Side-chain variants of a minibinder against a CdiI immunity protein domain

An acidic surface is costly to cover, because carboxylates that lose contact with water need new polar partners. The target, a bacterial CdiI immunity protein domain-containing protein, presents such a surface across helices and loops to a 66-residue helical minibinder. All structures and binding changes described here are computational predictions rather than experimental observations.

Target sequence: MPITNQQVSGHAFLRQMYADSYFPDHVVDRGRAILLRLCERIEAEQPSDLEALYALAQAATEEFNRLEAEFEAAGSEIETVAREVIAEDFWFVASAYGFTDADVEELIATRDW

Starting binder sequence: MSRRIIIALFLMIAVRKYAKKAGGSYDKFIDLLREYFKDKISEKEFEELVKRHEKYIKKKFKKLSQ

This is the structural model for those sequences.
């Protein structure tokens, strides 16, 4: 089983973006997959400190960089609302794995969005 | 709707409202945004908001301030 964390398995990732037709569901699905894969990596690698967690989160953030062009190709974009929704779910992941002192800006530091 | 989402919507509105009024000065544009948010969020929250959305704010300023 790749994900065992009950908070994660019950969480509706990117809910506000799915709720808004401005964001095409198929691109949002890819964002959700990035966040789930981040959770799998955290469970497998068991980062021991914030620095290790930030490296994993920043790699996931770079995958979101590639999605920006896909949102734009679909007539959408990662604008202020989407950015807050995505940031909130990066925070949720950190918190769900016990890193409640994580800094959201570090989690998404590598963003171009 | 969460407070963070509402503030993000206000930012989108403010960027559109004030980009041309800054006369091509990004620093003046940020000052206009600060004044808009003065009675909505704390100064610390404003600095965090601008940092979070900095690339968007710069991109829209460049596009809208023609």
């Amino acid at each position: 089983m790749p994900i065992t964390n009950q908070q994660v398995s019950g969480h509706a990732f990117l809910r506000q973006m799915y709720a808004d037709s401005y964001f095409p569901d198929h691109v949002v699905d890819r964002g959700r997959a990035i966040l789930l894969r981040l959770c799998e990596r955290i469970e497998a690698e068991q980062p021991s400190d914030l620095e290790a967690l930030y490296a994993l989160a920043q790699a996931a953030t770079e995958e979101f960089n590639r999605l920006e062009a896909e949102f734009e190709a679909a007539g959408s974009e990662i604008e202020t609302v989407a950015r807050e929704v995505i940031a909130e779910d990066f925070w949720f992941v950190a918190s769900a794995y016990g890193f409640t002192d994580a800094d959201v800006e570090e989690l998404i530091a590598t963003r171009d969005w | 709707m969460s407070r963070r989402i509402i503030i993000a919507l206000f930012l989108m509105i403010a960027v559109r409202k004030y980009a041309k009024k800054a006369g091509g000065s990004y620093d003046k544009f940020i000052d206009l945004l600060r004044e808009y948010f003065k009675d909505k969020i704390s100064e610390k929250e404003f600095e965090e908001l601008v940092k979070r959305h900095e690339k968007y704010i710069k991109k829209k300023f460049k596009k809208l301030s023609q």

Initially, binder helix 1 lies against target T80 and V81, while helix 3 meets T80 and the charged residues around it. Each mutant is made from and compared with the parent, the best binder design so far.

The first mutant, K60R, alters a helix 3 lysine that forms a salt bridge with target E77. It should bind less tightly than the parent. The arginine finds no stable partner, and binder L11 and Y56 lose their packing on target T80 and E79, respectively. Positive charge alone seems insufficient here.

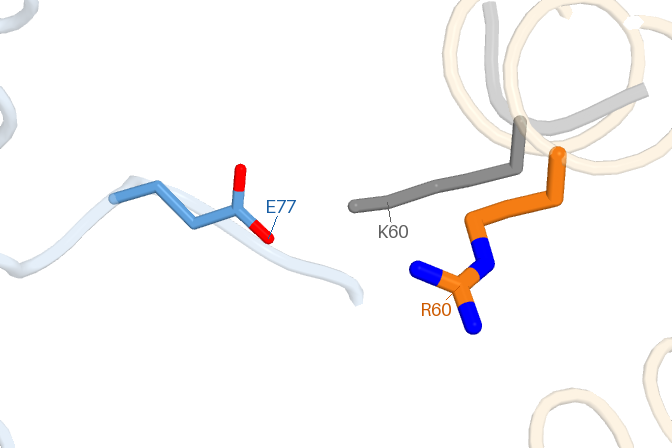
Binder K60R beside target E77, with the old side chain in gray, the new one in orange and the target residue in blue. Only one of the repeated predictions is pictured each time, with dashes for its possible hydrogen bonds; a bond that most other predictions lack is treated as absent in the text.

A8T+R52W changes both helices. Binder A8 rests on target T80 and V81, with a backbone hydrogen bond to T80, while binder R52 pairs with target E84 and contacts R83 and R111. The mutations render the binder far less potent in the prediction. No reliable binding pose emerges; added bulk may be responsible, but neither mutation can be singled out.

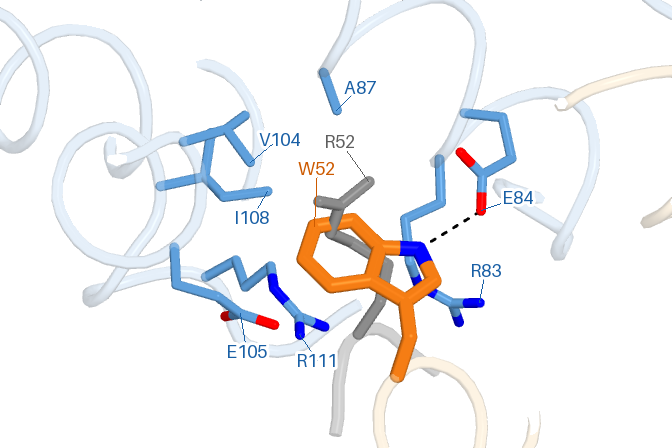
Binder R52W among target residues including R83, E84 and R111.

A8L+H53N replaces the same alanine and a helix 3 histidine that packs against and hydrogen-bonds to target R83 and E84, also touching T80. Predicted affinity falls sharply. The placement of the binder becomes uncertain, which could reflect crowding by leucine, loss of the histidine ring, or both.

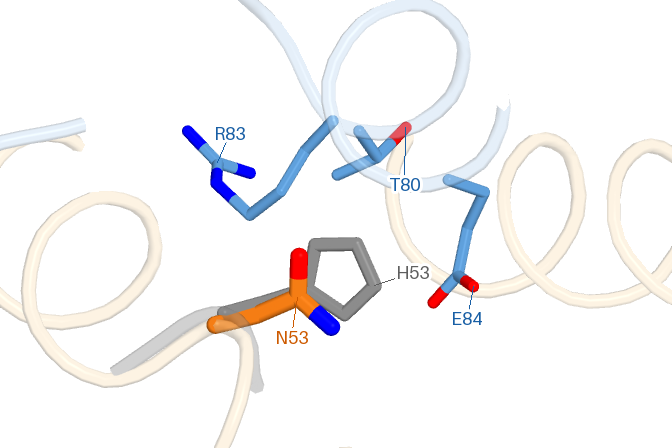
Binder H53N, laid onto the parent's pose, with target T80, R83 and E84.

I5V+R52Q shortens a helix 1 isoleucine that grazes target V81, E84 and V85, and removes the charge paired with E84. Together they leave modelled binding about as it is. The valine remains peripheral, and the glutamine makes backbone hydrogen bonds with target R83 and R111, suggesting that this salt bridge is dispensable.

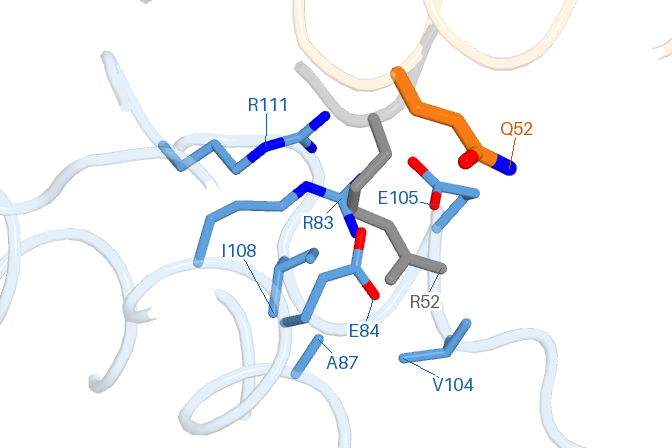
Binder R52Q with nearby target residues, including R83, E84 and R111.

L11Q puts an amide in place of a helix 1 leucine that lies against target T80. This mutant should bind much less tightly than the parent. The complex is no longer well defined, plausibly because T80 needs a nonpolar neighbor here.

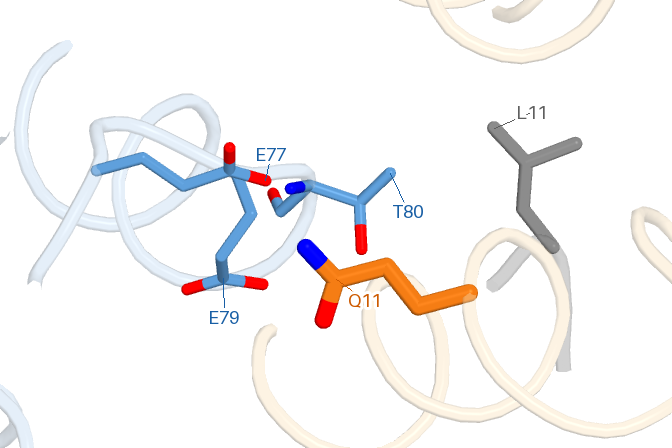
Binder L11Q, superimposed on the parent's pose, with target E77, E79 and T80.

Y56W enlarges the helix 3 aromatic residue that covers target E79 and T80. It is predicted to make the binder more potent, and this mutant becomes the parent. Tryptophan keeps both contacts and adds a hydrogen bond to target E77, while binder K55 shifts its hydrogen bond from the backbone of target R111 to that of D112. The indole probably helps by combining a broad face with a well-placed donor.

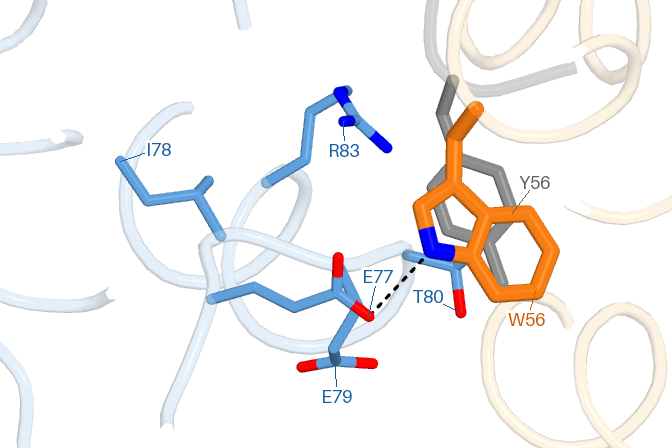
Binder Y56W with target E77, I78, E79, T80 and R83.

H53D substitutes an acid for the histidine that contacts target T80, R83 and E84. Computed affinity worsens greatly. No dependable pose is found, and a likely cause is loss of the ring, compounded by repulsion from E84.

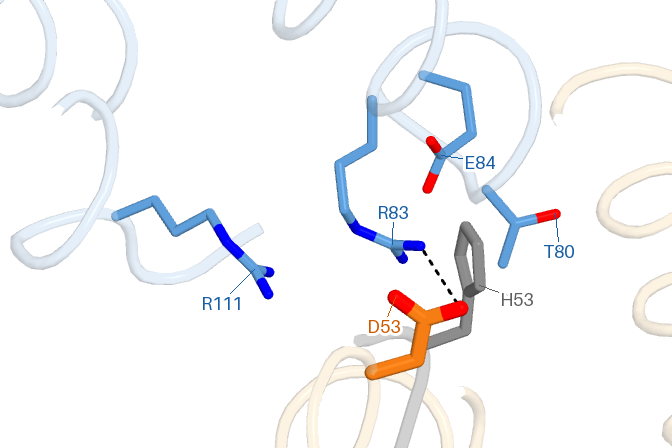
Binder H53D with target T80, R83, E84 and R111.

W56N exchanges the tryptophan spanning target E77, E79 and T80 for a small amide. It greatly weakens predicted binding. The binder has no clear placement, presumably because asparagine, although a hydrogen-bond donor, lacks the reach and surface of either aromatic residue.

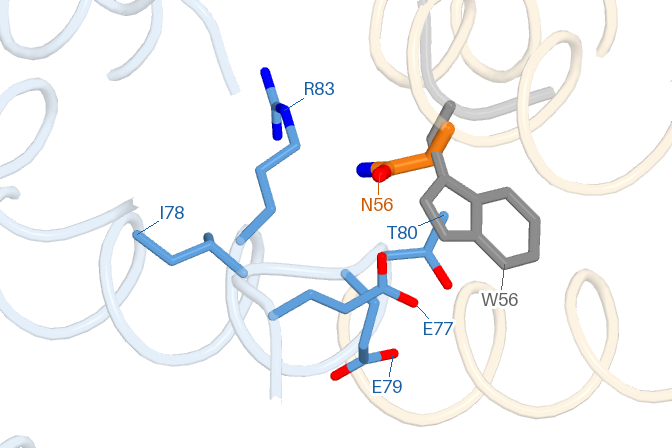
Binder W56N beside target residues E77 through T80 and R83.

A8Q lengthens the alanine, which in this parent sits against target T80, V81 and E84. The mutant should bind far less tightly. It yields no trustworthy pose, like both double mutants that enlarge this residue, suggesting that there is room for little more than a methyl group.

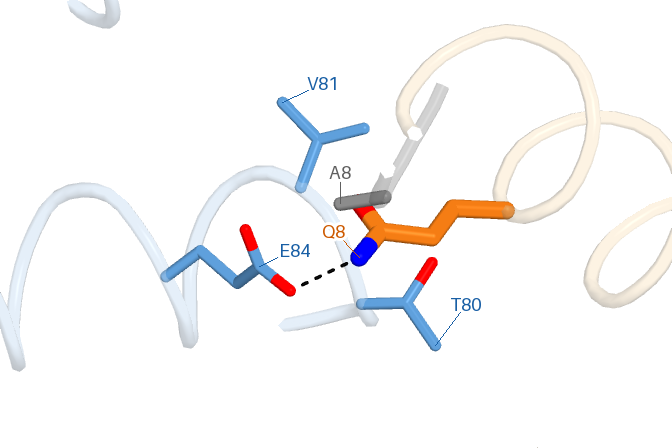
Binder A8Q with target T80, V81 and E84.

H53S places a small hydroxyl side chain where histidine meets target T80, R83 and E84. It renders the binder much less potent in the model. Serine retains only a hydrogen bond to R83. Helix 1 gains some contacts, including a salt bridge from binder R4 to target E105, but binder A8 loses its backbone hydrogen bond to target T80. Histidine's combination of packing and polar bonding appears hard to replace.

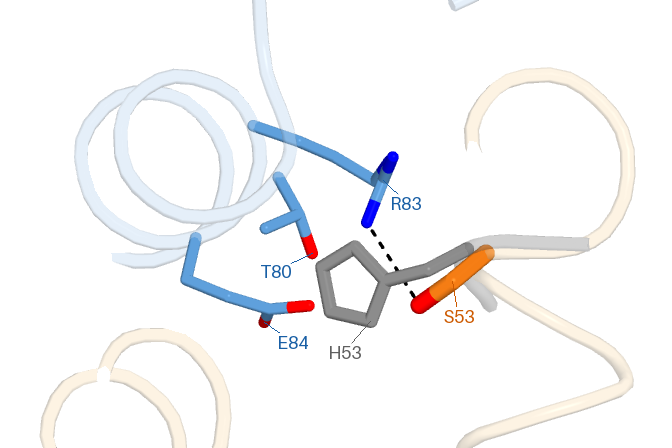
Binder H53S with target T80, R83 and E84.

L11K introduces a positive charge at the leucine touching target T80. Expected affinity drops steeply. As with glutamine, the pose is unresolved, so nonpolar contact here seems to matter more than complementing the target's overall charge.

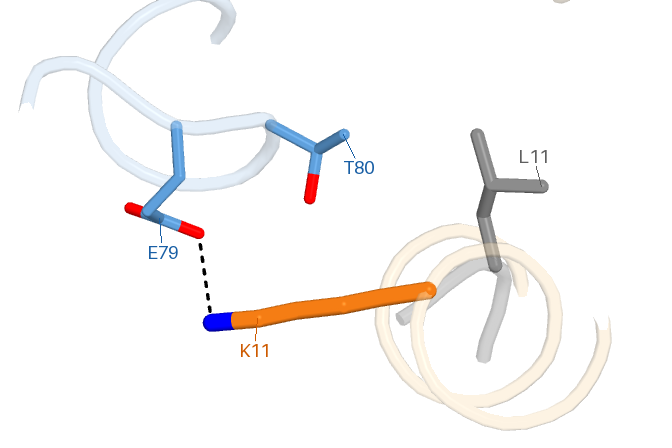
Binder L11K beside target E79 and T80.

M12D replaces a helix 1 methionine that leans on target E79. Predicted binding is essentially unchanged, and the parent is retained. Aspartate only brushes target T80. Binder K59 loses a salt bridge to target E77, while binder R52 and K55 gain packing on target R83 and D112, so gains and losses may cancel.

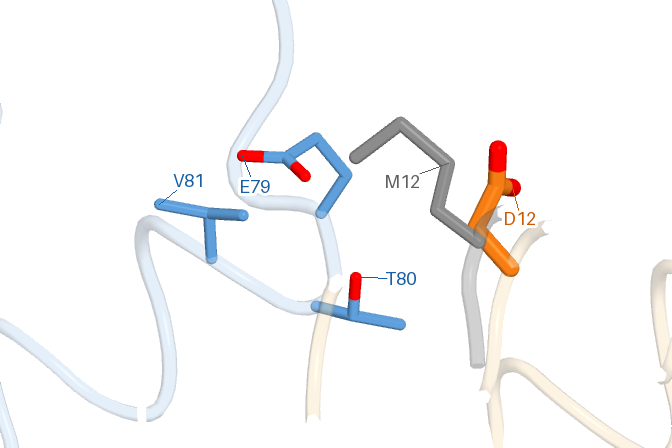
Binder M12D with target E79, T80 and V81.

R4T+A8Y removes a helix 1 arginine that pairs with target E84 and touches E88, and places a ring at the alanine facing target T80, V81 and E84. This mutant should bind far more weakly than the parent. No convincing complex results. Crowding at binder position 8 would fit the other substitutions there, although the lost salt bridge may contribute.

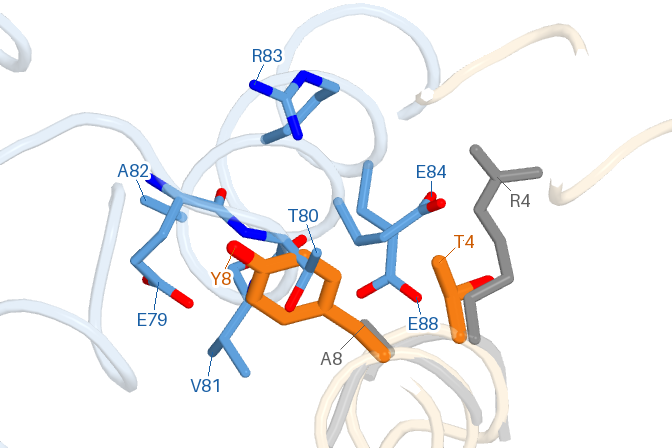
Binder R4T+A8Y, laid onto the parent's pose, with target E79 through E84 and E88.

S2T adds a methyl group to a binder loop serine that hydrogen-bonds to target E88. It is predicted to make the binder less potent. Threonine keeps that bond, so the contacts do not explain the decline.

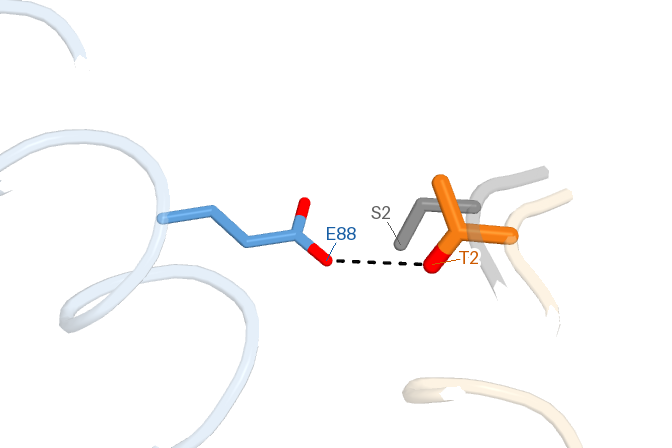
Binder S2T beside target E88.

M12N puts a neutral amide in place of the methionine resting on target E79. Predicted affinity improves, and the mutation joins Y56W in the parent. Asparagine hydrogen-bonds to E79, and binder R16 gains a salt bridge to target E77, although several contacts with target E88 are lost. The likely advantage is a side-chain donor, which both methionine and aspartate lack.

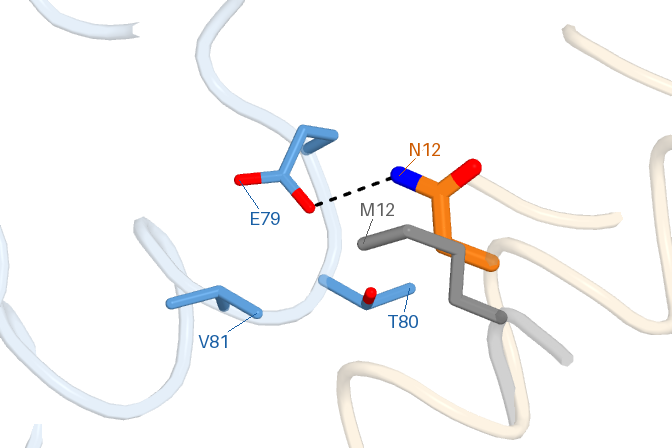
Binder M12N with target E79, T80 and V81.

I5L+L9K alters two helix 1 residues, the isoleucine now packed against target E84 and V85 and a leucine touching target V81. The pair strengthens modelled binding and is carried forward. Binder L5 keeps the isoleucine's contacts and also reaches target Q16, whereas binder K9 only skims target T80 and V81. Binder R4 gains a salt bridge to target E88, and binder N12 settles against target T80. Better packing or added positive charge could be responsible; their effects are not separated.

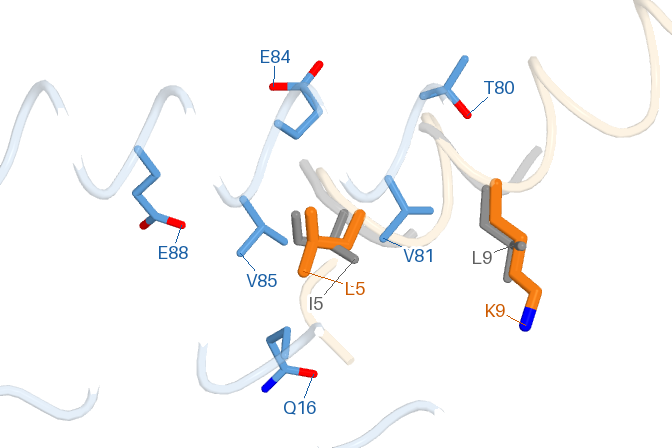
Binder I5L+L9K with target Q16, T80, V81, E84, V85 and E88.

The best design overall carries I5L+L9K+M12N+Y56W. It is predicted to bind far more tightly than the starting design, with a confidently modelled interface.

Final binder sequence: MSRRLIIAKFLNIAVRKYAKKAGGSYDKFIDLLREYFKDKISEKEFEELVKRHEKWIKKKFKKLSQ

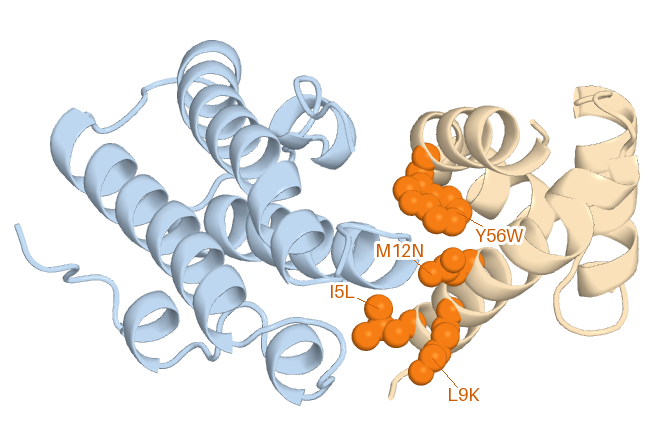
The final complex, with the target in pale blue, the binder in pale orange and side chains that differ from the start as orange spheres.

The predictions favor a binder that closely surrounds target T80 using four positions: a small alanine at 8, a nonpolar leucine at 11, a histidine at 53 that also bonds to target R83 and E84, and a large aromatic at 56, preferably tryptophan. Around this core they favor donors and cations for the target's acids, with binder N12 facing E79, binder R16 and K60 facing E77, and binder R4 facing E84 and E88. Binder L5 and K9 are favored as a pair, and position 52 appears to tolerate glutamine. The changes to avoid in the binder are bulk at 8, polar or charged residues at 11, and small replacements for the rings at 53 and 56. Even the conservative K60R and S2T carry a predicted cost.